The target is a putative phage metallopeptidase domain-containing protein from Bacillota, possibly just one domain of it: MNEICSECFKNKECETTCAAFKALYRLWDEQNEKDKTILIRNLKRRMGIRDAEPSRKLRLLATKIINRYPEFNFIREWNIKIGYVISQERKSGEKITFADCRKVQEVFKAYLPFDFIITFYERNTSFLNENQLKILMLHELRHITMGERGLKLRPHDIEDFKAILDEYGLDWNDFGKELPDILGGD

The starting binder is a 64-residue miniprotein: SFSEEQKEHAKRQYELAKKALEKFLKKTEEEGKSGEMDPEDAKIGMGLIKIDIKGLDKFYKQFQ

A model of the two together, with the target as the first chain:
């Protein structure tokens, strides 16, 4: 702490917070993180990730799709960060929810260091075959787009993307549907 | 204890950090009111920023 200013010749010209001040505040700020615990738990519950675990399998699957489809080149080019999780949350209702894609608002990126989080609900996706899981990931990735004002979620064209419906049919996500391997045998 | 140079540097850094946090707080509130952000998410975000402001104010007292 006493060295914060001893080597700083920029005292008169500082226009941004310096690394030394940030480091000292960050060390002290650990108590603030404890004070935030309830709010962060609430955020995770509202994001649907409280009962979820990171999934390397989903991340690798998504990476293959991003590399195969040129429409996703912007994800790498703009260094878009995507978190991939498997949730044990029960998603019941009139329609079965297999997955979702959610944008992380700027205010929350200090706590959820992603631009988007894609969640697969294991209770519902466990009945899908490997090719259906690949198409499901393609579906969720197609929610991610770049608008004039930055990153945004693209809504469905109908309740699905036209390209998926044209190639795989309206029933591509029915249990046991036989579909091609969009990644070609890897 | 801190030298006068260290206190002046800390004051400048504190003012920069607090201004940024207050701007972020206002932006989050506006996004909640406009609907760009779900109002309940905006409340959580504002709460997190307010805790940071309180922590920054308390941290800065160490230089006074």
């Amino acid at each position: 702490m006493n060295e914060i200013c001893s080597e700083c010749f920029k005292n008169k010209e500082c226009e941004t917070t310096c690394a030394a001040f940030k480091a000292l505040y960050r060390l002290w700020d650990e108590q603030n993180e404890k004070d935030k615990t309830i709010l962060i738990r609430n955020l995770k519950r509202r994001m649907g990730i409280r009962d979820a675990e990171p999934s390397r399998k989903l991340r690798l699957l998504a990476t293959k799709i991003i590399n195969r489809y040129p429409e996703f080149n912007f994800i790498r080019e703009w260094n878009i960060k995507i978190g991939y999780v498997i949730s044990q949350e029960r998603k019941s209702g009139e329609k079965i929810t297999f997955a979702d894609c959610r944008k992380v608002q700027e205010v929350f990126k200090a706590y959820l260091p992603f631009d988007f989080i894609i969640t697969f609900y294991e209770r519902n996706t466990s009945f899908l075959n490997e090719n259906q899981l690949k198409i499901l990931m393609l579906h969720e990735l197609r929610h991610i787009t770049m608008g004039e004002r930055g990153l945004k979620l693209r809504p469905h064209d109908i309740e699905d993307f036209k390209a998926i419906l044209d190639e795989y049919g309206l029933d591509w996500n029915d249990f046991g549907k036989e579909l091609p391997d969009i990644l070609g045998g890897d | 204890s801190f030298s006068e140079e260290q206190k002046e540097h800390a004051k400048r850094q504190y003012e920069l950090a607090k201004k940024a946090l207050e701007k972020f707080l206002k932006k989050t509130e506006e996004e909640g009111k406009s609907g760009e952000m779900d109002p309940e998410d905006a409340k959580i975000g504002m709460g997190l920023i307010k805790i940071d402001i309180k922590g920054l104010d308390k941290f800065y007292k160490q230089f006074q």

The binder meets the target with two helices and the loop between them. The site is largely helical, with the target's aromatic Phe21, Tyr25 and Trp28 in one area and Leu39, Leu43, Val107 and Phe108 in another, among charged residues such as Lys36 and Arg46.

Every structure and binding change here is a computed prediction, unconfirmed by measurement. Each round alters the parent, meaning the best design so far.

## Round 1: positions 6 and 24

Could changing glutamine 6 to histidine and phenylalanine 24 to leucine cost the binder some grip?

Prediction: yes, the grip loosens sharply, and the parent stays.

In the parent's first helix, Gln6 has no lasting target contact, while Phe24 rests against the target's Glu106 and Val107. The variant cannot be placed reliably, so neither change can be singled out.

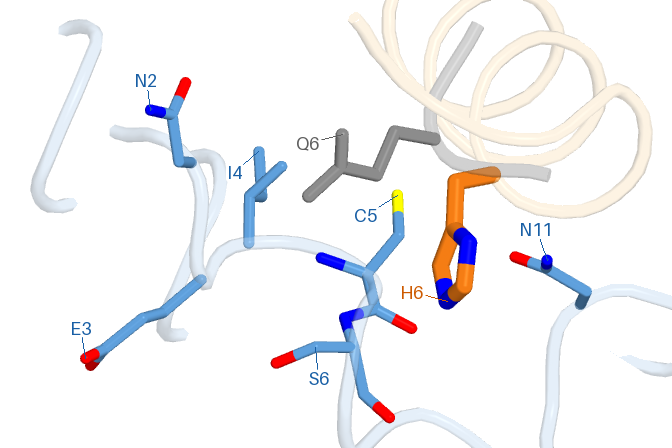
Glutamine 6 to histidine, overlaid on the parent's pose near target Ile4 and Cys5, with the old side chain gray, the new one orange and target residues blue. Here and below, any dashes link polar atoms that lie close in one sampled model; a bond that most other predictions lack is treated as absent in the text.

## Round 2: positions 37 and 55

Which way does binding move with methionine 37 to asparagine and glycine 55 to lysine?

Prediction: steeply downward, so both are dropped.

The binder's loop residue Met37 leans on target Gln105, and Gly55, in the second helix, grazes target Tyr25, Trp28 and Asn32. No dependable pose emerges. A long lysine may not fit where glycine sat, though losing methionine could also matter.

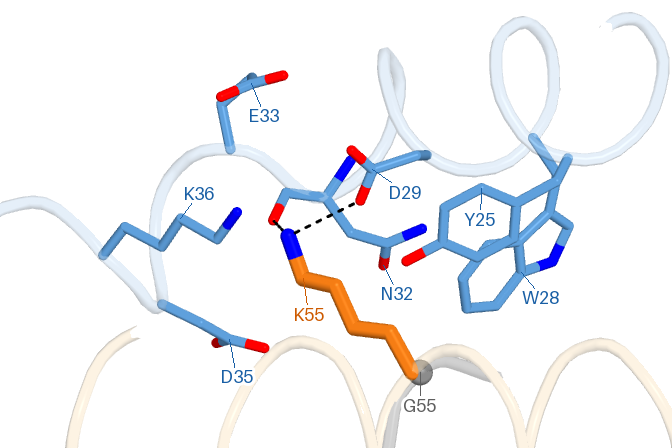
Glycine 55 to lysine, with target Tyr25, Trp28 and Asn32.

## Round 3: positions 2 and 45

Is phenylalanine 2 to tyrosine with glycine 45 to glutamine affinity-enhancing, affinity-reducing or neutral?

Prediction: strongly affinity-reducing, and the parent stands.

The binder's Phe2 touches target Met1, and its second-helix Gly45 brushes target Val107 and Phe108. The variant's placement is uncertain. Tyrosine adds only a hydroxyl, so crowding by glutamine is a plausible but untested explanation.

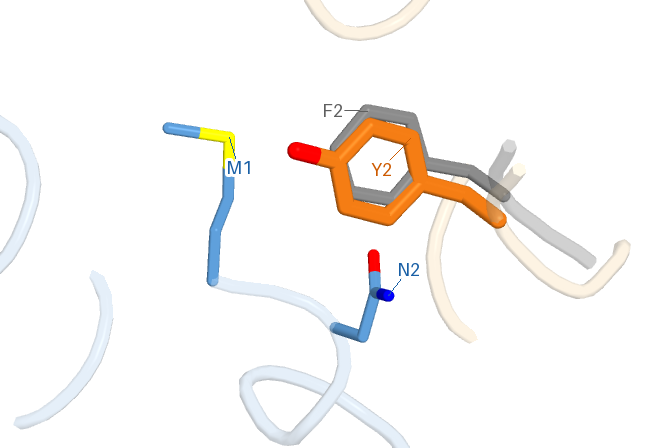
Phenylalanine 2 to tyrosine, overlaid on the parent's pose beside target Met1 and Asn2.

## Round 4: positions 9 and 13

Would you expect histidine 9 to phenylalanine and glutamine 13 to methionine to destabilise the complex?

Prediction: yes, severely, and neither is kept.

On the parent's first helix, His9 lies against target Cys5, Cys8 and Cys18. Its Gln13 contacts target Thr17 and Phe21 and hydrogen-bonds to the Cys18 backbone. Methionine cannot donate that bond, which may help explain why no convincing pose is found.

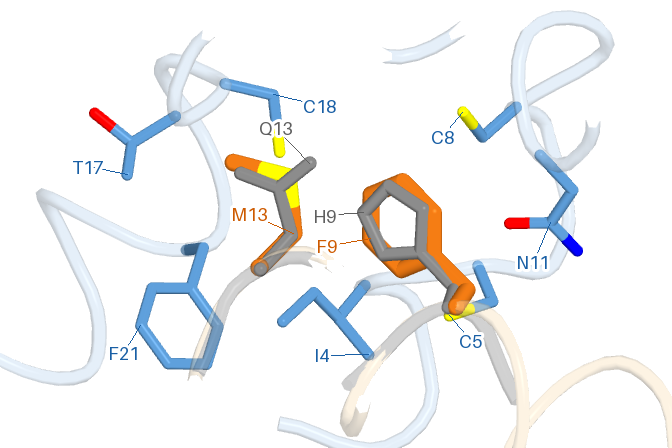
Histidine 9 to phenylalanine and glutamine 13 to methionine, overlaid on the parent's pose near target Cys8, Cys18 and Phe21.

## Round 5: positions 6 and 24

Do glutamine 6 to glutamate and phenylalanine 24 to glutamine weaken or strengthen binding?

Prediction: they strengthen it, and this variant becomes the parent.

The contacts don't explain the gain. The binder's Glu6 makes no lasting contact, and Gln24 only skims target Val107, where phenylalanine packed against both it and Glu106. An aromatic ring at 24 appears dispensable.

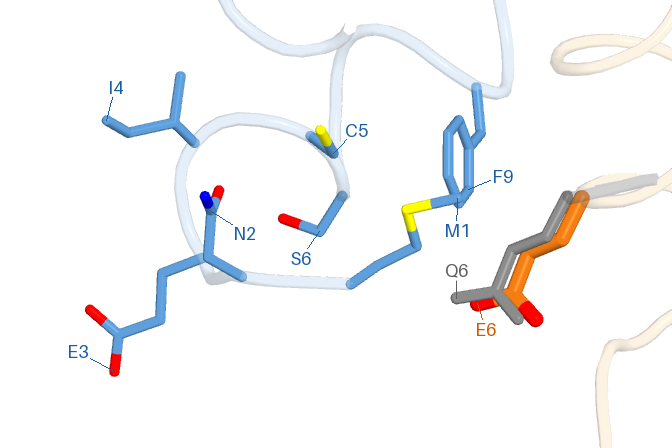
Glutamine 6 to glutamate, near target Ile4, Cys5 and Phe9.

## Round 6: positions 17 and 49

Could alanine 17 to glutamate and isoleucine 49 to valine loosen the binder's hold?

Prediction: no, the hold tightens, and both changes join the parent.

The binder's Ala17, in the first helix, had no stable contact. Glutamate reaches target Lys22, hydrogen-bonds to Thr17 and Tyr25, and forms a salt bridge with Arg26. In the second helix, the smaller Val49 eases away from target Val107. Elsewhere, binder Leu16, Gln24 and Leu48 gain packing against target Cys14, Val107 and Ile40, respectively. An acid suits this basic, polar patch and probably contributes, though neither change is tested alone.

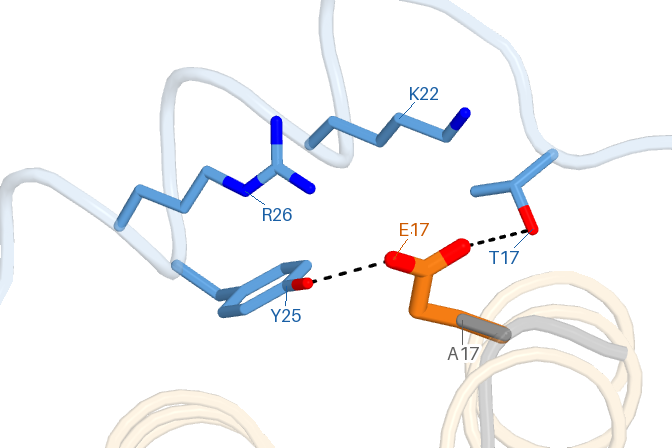
Alanine 17 to glutamate, with target Thr17, Lys22, Tyr25 and Arg26.

## Round 7: positions 27 and 44

In which direction do lysine 27 to tyrosine and isoleucine 44 to threonine push binding?

Prediction: downward, so the parent is retained.

The binder's second-helix Ile44 nestles among target Leu39, Asn42, Leu43 and Phe108. Smaller, polar threonine reaches only Leu39, suggesting that this mostly oily patch needs hydrophobic bulk. Binder position 27 also gives up its faint contact with target Glu106.

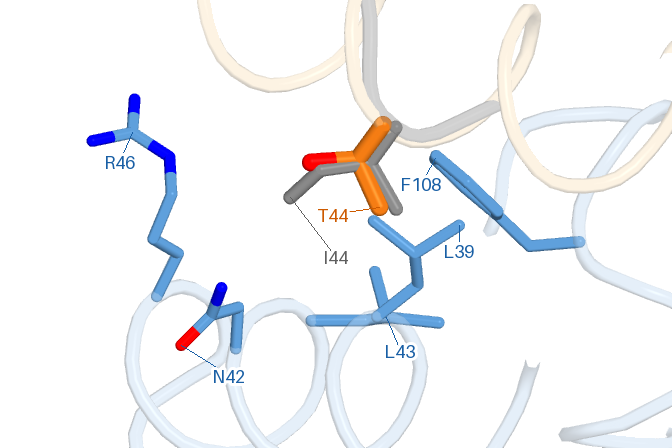
Isoleucine 44 to threonine, with target Leu39, Leu43 and Phe108.

## Round 8: positions 37 and 51

How would you classify the effect on affinity of methionine 37 to arginine plus isoleucine 51 to leucine?

Prediction: strongly affinity-reducing, and both are discarded.

The binder's Arg37 loses methionine's contact with target Gln105. Its second-helix Leu51 keeps isoleucine's neighbours, target Asn32, Asp35 and Lys36, and adds a backbone hydrogen bond to Asn32. However, binder Gln24, Asp41 and Leu48 lose packing on target Val107, Phe108 and Tyr111, respectively, suggesting a wider loosening.

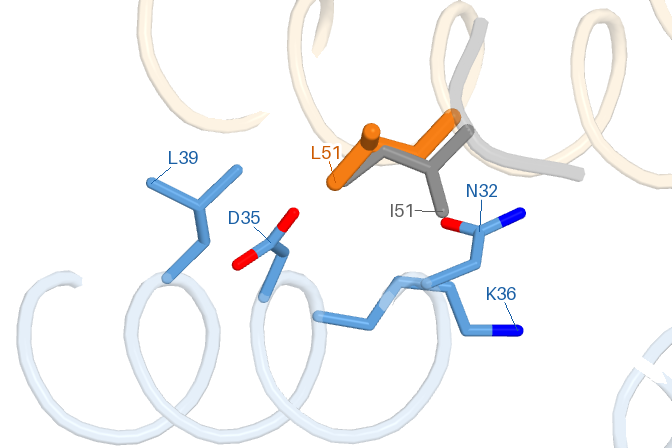
Isoleucine 51 to leucine, with target Asn32, Asp35 and Lys36.

## Round 9: positions 16 and 48

Should leucine 16 to glutamine and leucine 48 to glutamine destabilise the complex?

Prediction: yes, greatly, so both leucines stay.

The binder's Leu16 covers the target loop from Cys14 to Thr16, and Leu48 sits among target Lys36, Leu39, Ile40, Phe108 and Tyr111. No reliable pose remains. Burying a polar amide in those largely greasy surroundings at 48 is probably costly.

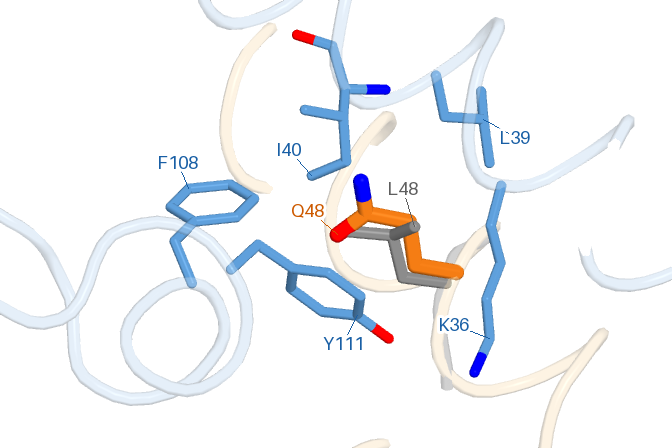
Leucine 48 to glutamine, overlaid on the parent's pose among target Leu39, Ile40, Phe108 and Tyr111.

## Round 10: positions 10 and 13

Is binding weaker or stronger with alanine 10 to leucine and glutamine 13 to arginine?

Prediction: much weaker, and the parent carries on.

The binder's Ala10 just reaches target Phe21, which Gln13 also contacts while bonding to the target's Cys18 backbone. Both replacements are larger and may crowd this spot, but the pose is too uncertain to tell.

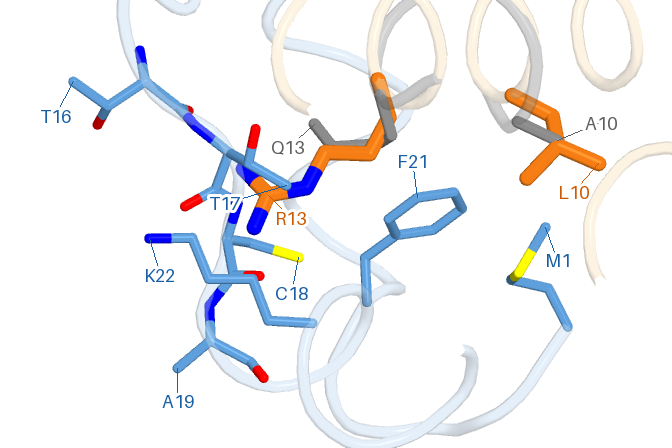
Alanine 10 to leucine and glutamine 13 to arginine, overlaid on the parent's pose near target Cys18 and Phe21.

## Round 11: positions 52 and 54

Might aspartate 52 to glutamate and lysine 54 to glycine cost the binder some grip?

Prediction: yes, a great deal, and neither goes forward.

In the parent, Asp52 forms salt bridges with target Arg26 and Lys36. Longer Glu52 keeps Lys36 and hydrogen-bonds to target Tyr25 and Tyr111, but loses Arg26 and approaches the like-charged Asp29. Binder Glu17 also loses target Lys22 and Tyr25. Glycine at 54 removes a faint contact with target Asn32 and may destabilise the binder's second helix.

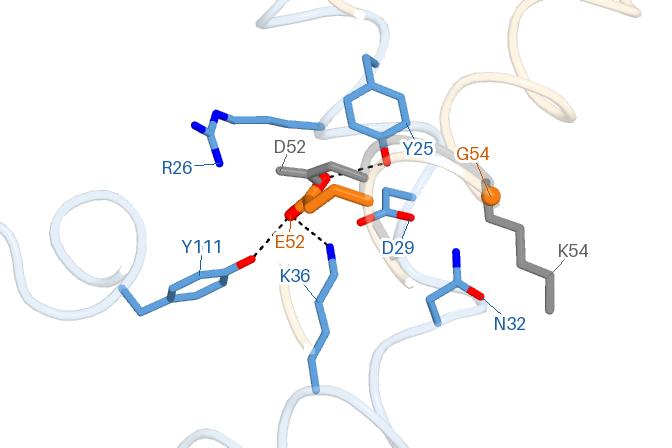
Aspartate 52 to glutamate and lysine 54 to glycine, with target Arg26, Asp29, Asn32 and Lys36.

## Round 12: positions 17 and 58

Does binding go up or down with glutamate 17 to methionine and lysine 58 to leucine?

Prediction: down, leaving the parent in place.

The binder's Met17 packs against target Phe21 and Tyr25 but gives up glutamate's hydrogen bonds and salt bridge. In its second helix, Leu58 still touches target Trp28 but lacks lysine's salt bridge to Asp29. Oily contact seems a poor substitute for these charge pairs.

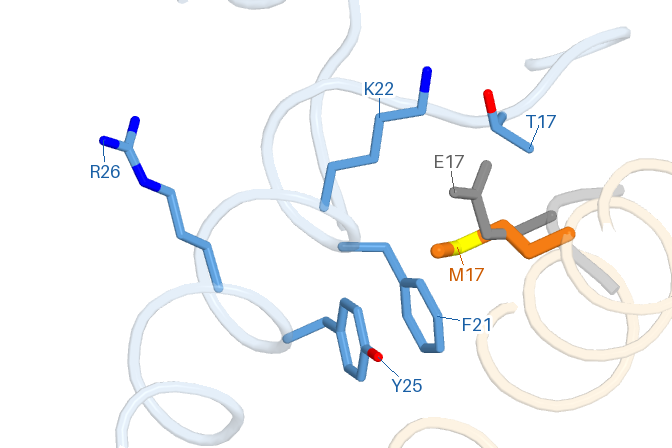
Glutamate 17 to methionine, with target Phe21, Tyr25 and Arg26.

## Round 13: positions 21 and 52

Does leucine 21 to isoleucine with aspartate 52 to asparagine enhance affinity, reduce it or leave it alone?

Prediction: affinity is reduced, and the parent is unchanged.

The binder's neutral Asn52 trades aspartate's salt bridges for a hydrogen bond to target Lys36, and Ile21 loses leucine's light touch on target Tyr25. The salt bridge from binder Lys58 to target Asp29 also disappears. Together with round 11, this suggests that both charge and length matter at 52.

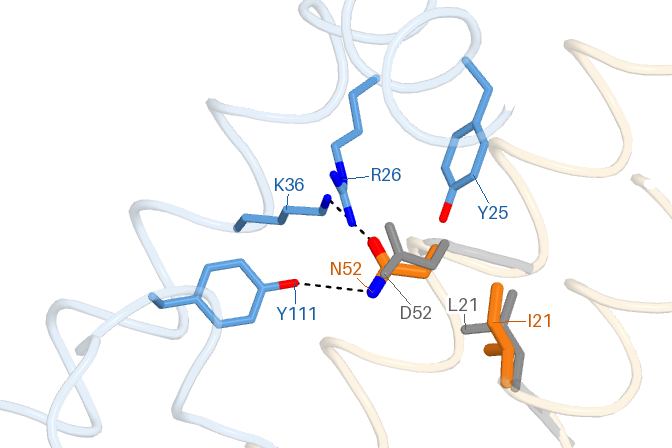
Aspartate 52 to asparagine and leucine 21 to isoleucine, with target Tyr25, Arg26 and Lys36.

## Round 14: positions 13 and 17

Would glutamine 13 to leucine and glutamate 17 to phenylalanine make the complex less stable?

Prediction: yes, and both are set aside.

The binder's Leu13 touches target Cys18 without glutamine's hydrogen bond, while Phe17 swaps glutamate's polar network for packing on target Ile4 and Phe21. The binder shifts, and its Glu5 and Glu6 lose contact with target Phe9. The polar pair may help hold the first helix in register.

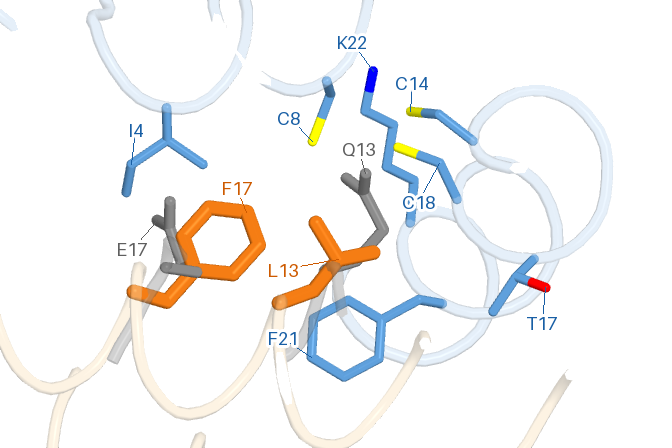
Glutamine 13 to leucine and glutamate 17 to phenylalanine, with target Ile4, Cys18 and Phe21.

## Round 15: positions 6 and 51

Do glutamate 6 to aspartate and isoleucine 51 to valine strengthen or weaken binding?

Prediction: they weaken it greatly, so the parent holds.

In the current parent, Glu6 rests on target Phe9, and Ile51 on target Asn32, Asp35 and Lys36. Each replacement is one carbon shorter and may fall short of these partners, but there is no trustworthy pose to check.

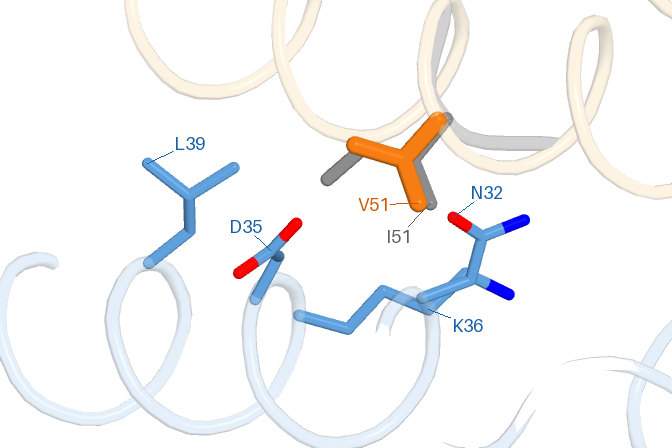
Isoleucine 51 to valine, overlaid on the parent's pose near target Asn32, Asp35 and Lys36.

## Round 16: positions 28 and 56

Could threonine 28 to isoleucine and leucine 56 to alanine weaken the binder's grip?

Prediction: yes, drastically, and neither is adopted.

The binder's Thr28 makes only glancing contact with target Val107, while its second-helix Leu56 lies against target Phe21 and Tyr25. The variant has no clear placement. Alanine may leave a gap beside those rings, though the isoleucine could contribute too.

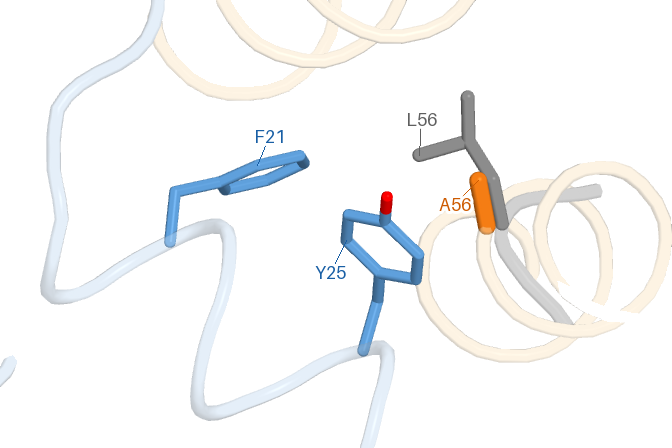
Leucine 56 to alanine, overlaid on the parent's pose beside target Phe21 and Tyr25.

## What this target wants

The best design comes from round 6: SFSEEEKEHAKRQYELEKKALEKQLKKTEEEGKSGEMDPEDAKIGMGLVKIDIKGLDKFYKQFQ

It carries glutamine 6 to glutamate, alanine 17 to glutamate, phenylalanine 24 to glutamine and isoleucine 49 to valine. It is predicted to bind far better than the start, with a confidently modelled interface.

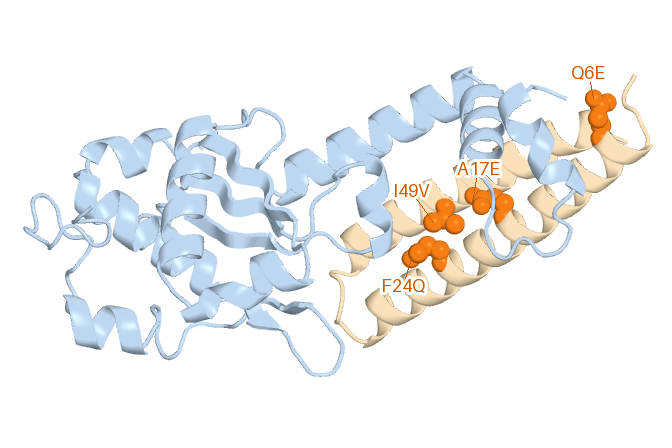
The final complex, with the target pale blue, the binder pale orange and the side chains that differ from the start as orange spheres.

Because changes came in pairs, preferences at single positions are inferences. On the binder's second helix, the predictions favor hydrophobic bulk: Ile44 and Leu48 against the target's Leu39 and Phe108, Ile51 beside target Lys36, and Leu56 and Phe59 against target Phe21 and Tyr25. On the first helix, they favor Leu16 over the target loop and Gln13 bonding to the target's Cys18 backbone.

They also favor matched charges: binder Glu17 with target Arg26, binder Asp52 with target Arg26 and Lys36, and binder Lys58 with target Asp29. Binder Asp38 and Asp41 pair with target Arg46, though neither is varied.

The predictions argue against oily replacements at binder positions 13 and 17, smaller or polar residues at its hydrophobic anchors, lengthening or neutralising Asp52, replacing Met37, and adding bulk at Ala10, Gly45 or Gly55.